# Mutating a minibinder against a family I36 peptidase inhibitor

Target, a family I36 peptidase inhibitor from Streptomycetaceae: MGEWMSARKKALVGLASAALVVGFTGTASAGSYNGKCESAGGGEVCIYRLANYGGGLYDTLYSKTTYSGSTYYGTSTAIDNTMSSVKNMDPDTLVYFYQYSGYTGALTGIPPGEQINQVPNDNTASSHCFGSNSACPN

Starting minibinder, 67 residues: MKEKLLKLAKEYLPNGEVEVLSKKGIEYLRIRVKDEKNRDYTFYIPYKGNVDEEKIKNALKLFLKML

The site centred on the target's strands from L107 to I116 and the neighbouring loops. The binder's third strand, including Y41, F43 and Y44, ran across this surface. Binder K23, K24 and R30 formed salt bridges with target D92 or E114, while the binder's second helix lay against target L107, P120 and N121.

All structures and outcomes here were computed, and none reflects a measured affinity. Each step mutated the parent sequence, meaning the best design up to that point.

## Step 1: Y41N

Y41N ranked lower than the parent sequence. The tyrosine had rested against target Q118, V119 and P120, whereas asparagine only hydrogen-bonded to Q118. A small amide probably could not replace the ring's broad surface.

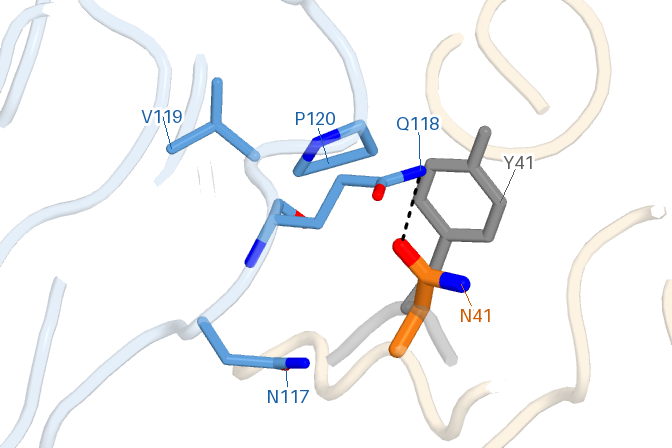
Y41N near target N117 to P120, with the old side chain gray, the new one orange and target residues blue. These views use one predicted model apiece and draw its polar contacts as dashes; some don't hold up in repeat predictions, and the text doesn't count them.

## Step 2: K24F

K24F was predicted to be strongly deleterious. This loop lysine had formed a salt bridge with target D92, which phenylalanine cannot do. The mutant could not be placed reliably, so blaming the lost charge remained an inference.

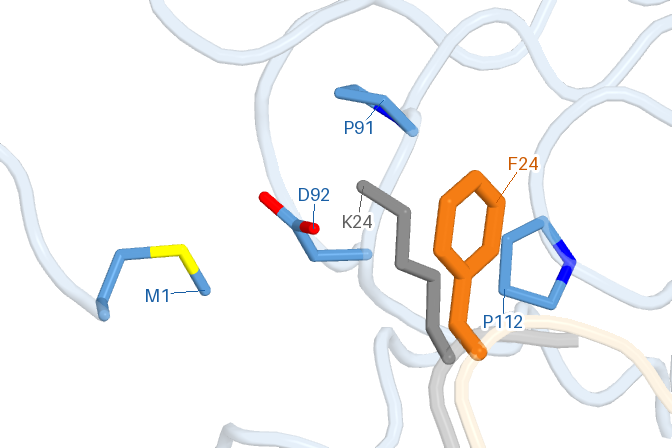
K24F with target P91, D92 and P112.

## Step 3: F43M and M66L

Together, F43M and M66L were predicted to be neutral, and neither was kept. Binder F43 had leaned on target T108, which methionine only grazed. In the second helix, L66 preserved contact with target P120 and N121 but lost the backbone hydrogen bond to N121.

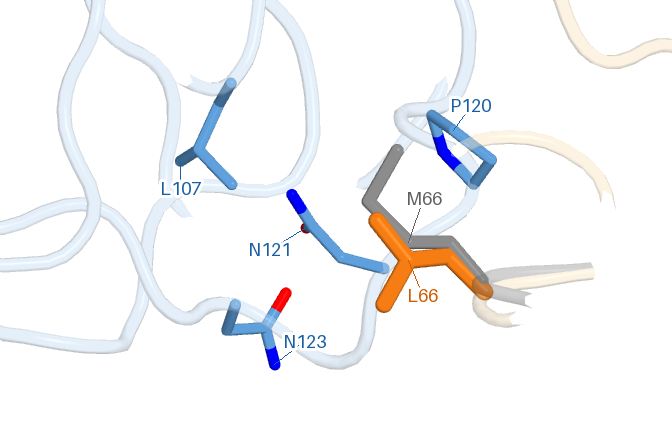
M66L with target L107, P120, N121 and N123.

## Step 4: F43T and A59L

With F43T and A59L, the design ranked far higher and became the parent sequence. Threonine replaced the ring's contact on target T108 with a hydrogen bond. On the second helix, leucine reached target A106, where alanine had made no lasting contact. Both pairings, polar with polar and nonpolar with nonpolar, plausibly helped, but this step did not separate them.

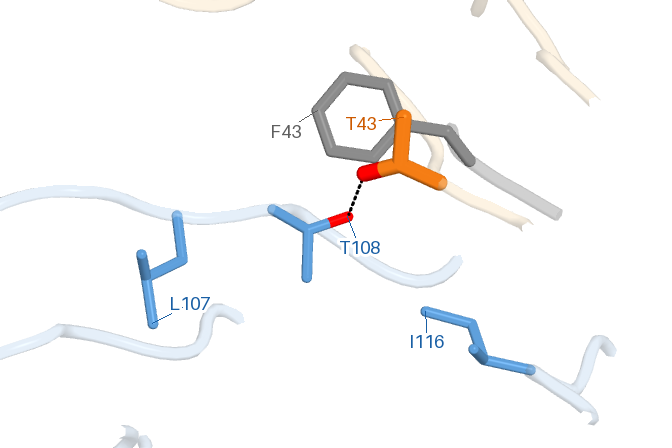
F43T with target L107, T108 and I116.

## Step 5: Y44N

Y44N ranked far below the new parent sequence. The tyrosine had nestled among target I110, P111 and E114 to I116, hydrogen-bonding to E114 and the Q115 backbone. Asparagine bonded only to target T108 and G109, probably leaving the ring's space unfilled.

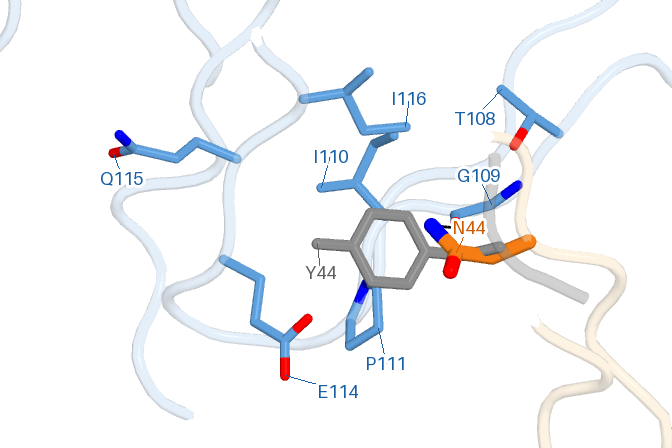
Y44N with target T108 to P111 and E114 to I116.

## Step 6: Y44Q

The prediction for Y44Q was also strongly deleterious. No dependable binding geometry emerged. Glutamine is longer than asparagine, but neither amide appeared able to stand in for an aromatic ring against target I110, P111 and I116.

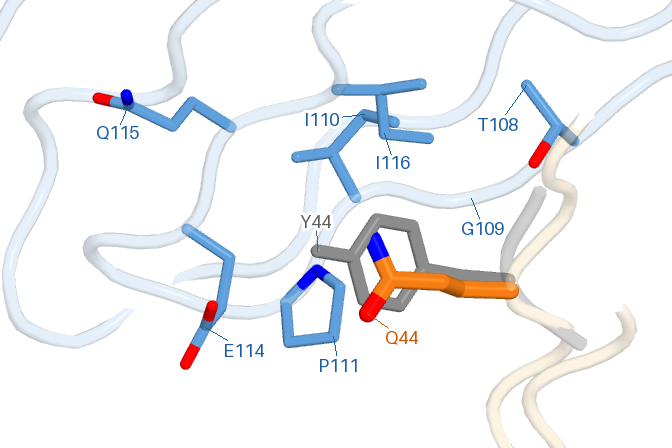
Y44Q with target I110, P111, E114 and I116.

## Step 7: I26P and F63M

Combining I26P with F63M ranked far lower. In the binder's second strand, I26 had touched target L94 and P112, while proline merely brushed L94 and Y96. Helix residue M63 still met target P120, but the binder shifted and its R30 lost the salt bridge to target E114. Proline may have distorted the strand, although either mutation could have been responsible.

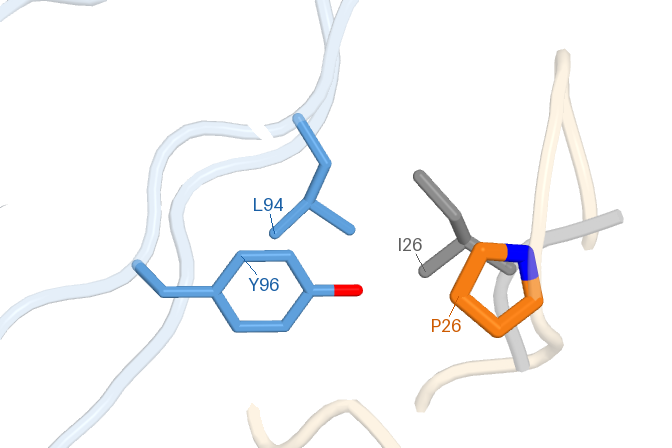
I26P near target L94 and Y96, with the old binder laid onto the new pose.

## Step 8: D40T

D40T was predicted to be beneficial and joined the parent sequence. This third-strand position kept its backbone hydrogen bond to target N117, so the contacts did not explain the gain. Threonine's preference for strands, or the removal of negative charge near an acidic site, may have helped.

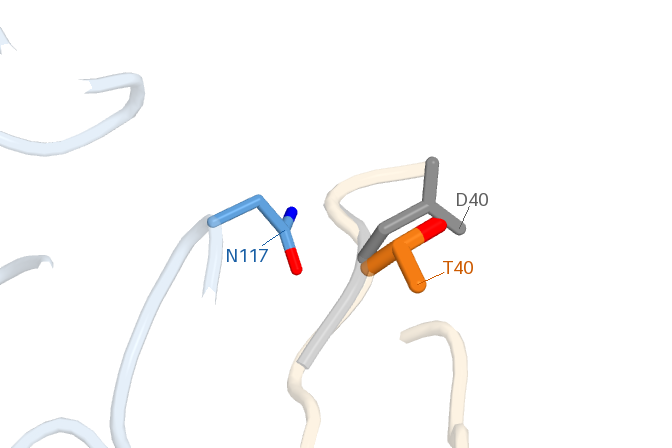
D40T beside target N117.

## Step 9: I26L and F63L

The pair I26L and F63L ranked far lower. Binder I26 had contacted target L94 and P112, and binder F63 had contacted target P120. The mutant's placement was too uncertain to show which contacts suffered.

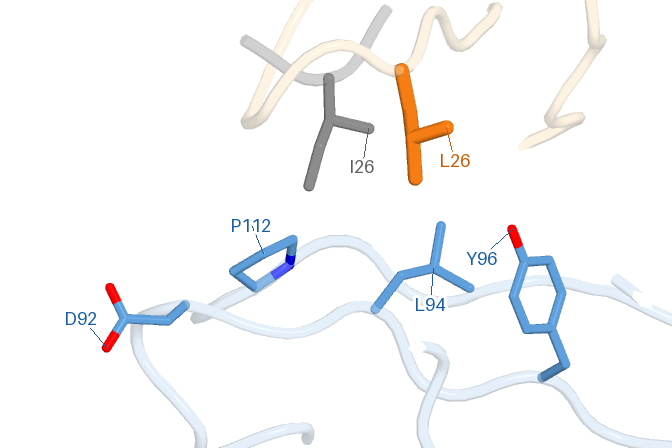
I26L with target D92, L94, Y96 and P112.

## Step 10: R39D and F63I

R39D with F63I was predicted to be strongly deleterious. On the third strand, aspartate lost arginine's faint contact with target Q118, while I63 stayed against target P120. Binder Y41 also lost a hydrogen bond to target N121. The charge reversal, the missing ring or both could have been the cause.

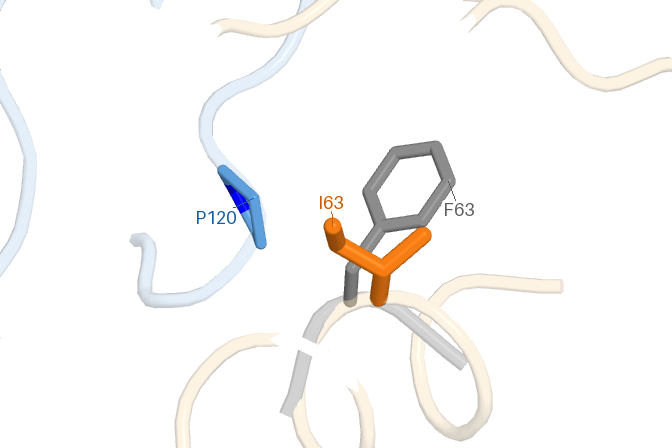
F63I near target P120, with the old binder laid onto the new pose.

## Step 11: M66W

M66W ranked lower. Methionine by now touched target Q99, L107, P120, D122 and N123, with backbone hydrogen bonds to N121 and D122. Tryptophan contacted only P120 and N121 and lost those bonds, suggesting that its rigid bulk fitted this loop poorly.

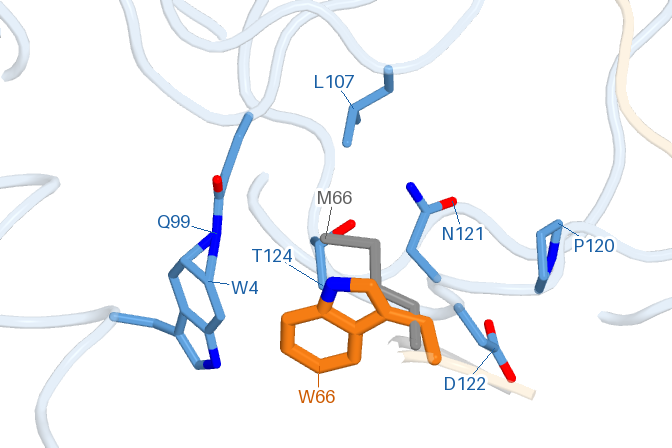
M66W with target Q99, L107 and P120 to D122.

## Step 12: L59A and L62F

Introducing L59A and L62F made the design rank far lower. Alanine gave up leucine's contacts with target A106 and L107. One helical turn away, F62 settled against target L107, which L62 had only skimmed, and binder M66 lost its own contact there. The new ring apparently did not offset these losses and may have contributed to them.

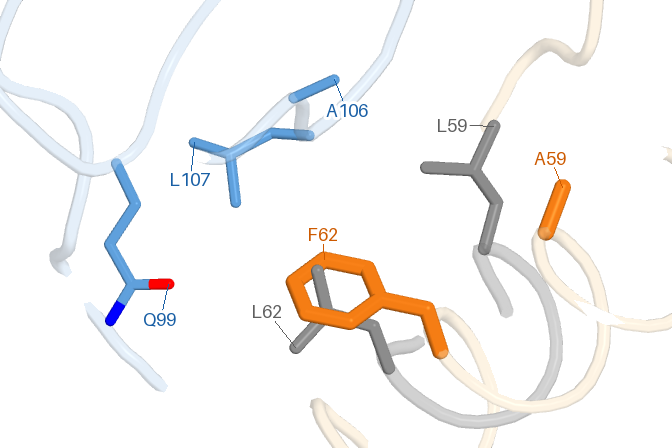
L62F and L59A with target Q99, A106 and L107.

## Step 13: F63L

On its own, F63L was predicted to be strongly deleterious. Leucine still reached target P120, but binder Y41 lost its hold on target N121. The phenylalanine ring may therefore have supported the surrounding interface. This mutation could have sufficed for the drop in step 9, leaving the effect of I26L unknown.

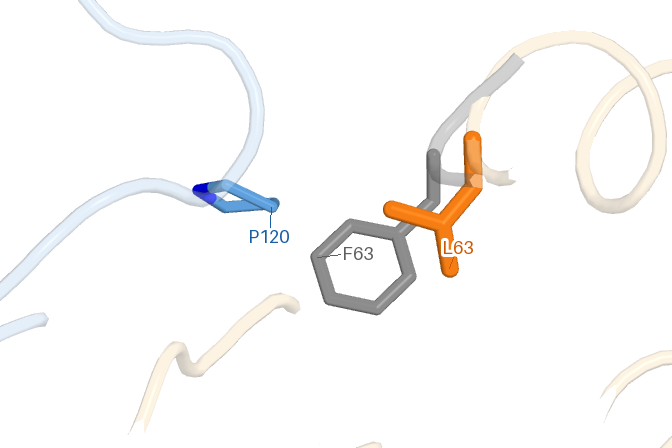
F63L beside target P120.

## Step 14: L59V and M66L

L59V plus M66L ranked lower. The shorter valine scarcely reached target A106 and L107. Of methionine's contacts, L66 retained just target P120 and the backbone bond to N121, so both helix positions covered less of the site.

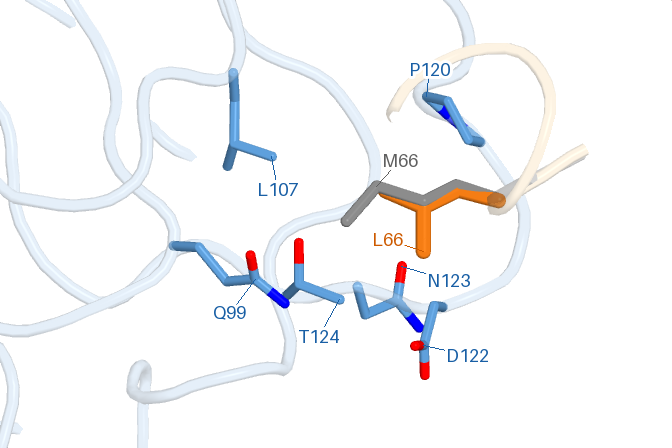
M66L with target Q99, L107, P120 and D122 to T124.

## Step 15: M66L

M66L alone was predicted to be neutral, and the parent sequence kept methionine. Leucine touched less of the target but preserved contact with P120 and D122 and the backbone bonds to N121 and D122. This tolerance pointed to L59V as the likely liability in step 14.

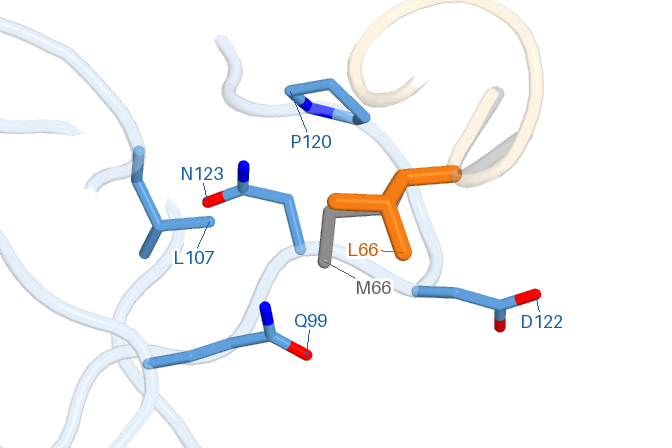
M66L with target Q99, L107, P120, D122 and N123.

## Step 16: I26W

I26W ranked higher and was carried forward. Tryptophan stayed against target L94 but gave up P112. Nearby, binder K24 gained close contact with target D92 and P112, as did binder K23 with target E114. The benefit may have come partly from seating these lysines more snugly.

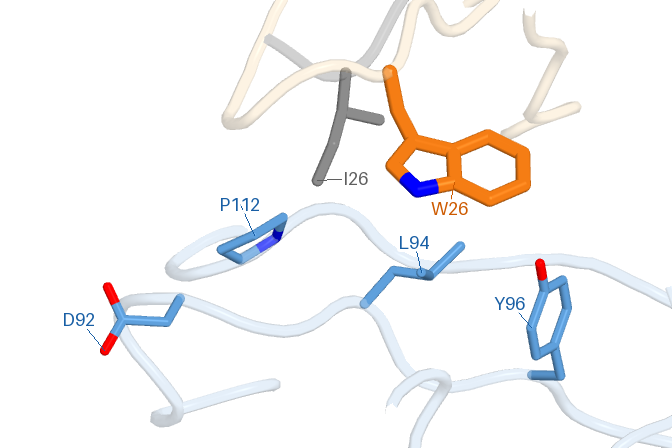
I26W with target D92, L94, Y96 and P112.

## Step 17: Y41N

In this parent sequence, Y41N again ranked lower. Tyrosine had lain against target Q118, P120 and N121 and hydrogen-bonded to N121, whereas asparagine made no persistent contact. The binder shifted and its R30 parted from target E114, suggesting that the ring had helped hold it in position.

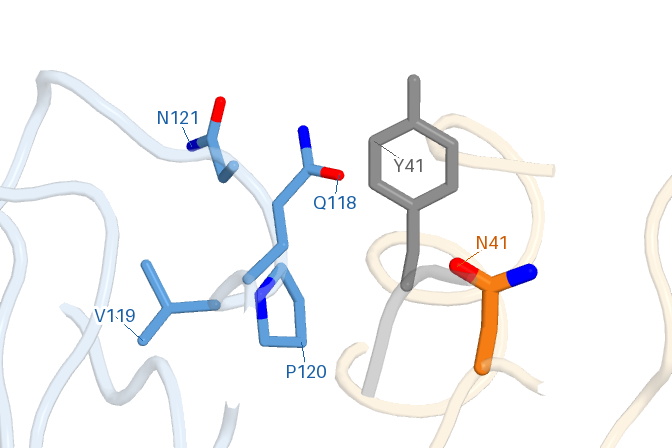
Y41N with target Q118 to N121.

## The resulting design

The best design came from step 16 and carried I26W, D40T, F43T and A59L. It ranked far higher than the start, and its interface was predicted with confidence.

Final sequence: MKEKLLKLAKEYLPNGEVEVLSKKGWEYLRIRVKDEKNRTYTTYIPYKGNVDEEKIKNLLKLFLKML

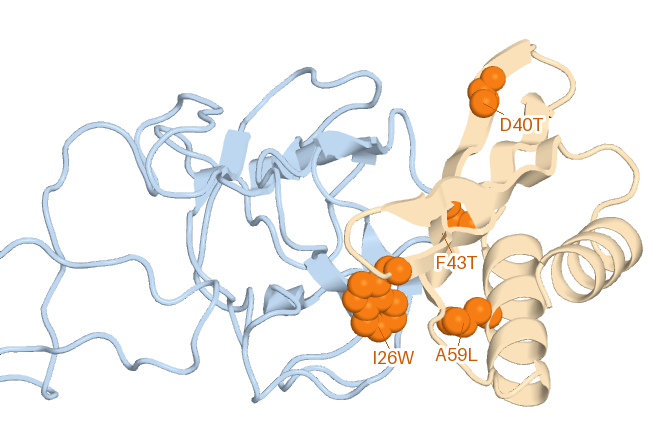
The final complex, with the target pale blue, the binder pale orange and side chains that differ from the start as orange spheres.

## What this target wants from a binder

The predictions favored aromatic side chains at the heart of the interface: binder Y44 against target I110, P111 and I116, and binder Y41 and F63 around target P120. They also preferred tryptophan to isoleucine at binder position 26, beside target L94.

On the binder's third strand, they favored threonine over aspartate at 40. Threonine at 43, bonded to target T108, was favored together with leucine at helix position 59, long enough to reach target A106. Binder position 66 accepted methionine or leucine. Positive charges at binder 23, 24 and 30 complemented target D92 and E114, although only 24 was tested.

The changes to avoid in the binder, according to these predictions, were amides at 41 or 44, phenylalanine at 24, tryptophan at 66, leucine at 63 and probably anything shorter than leucine at 59. Other replacements for the F63 ring were tested only in pairs, and those designs also ranked far lower.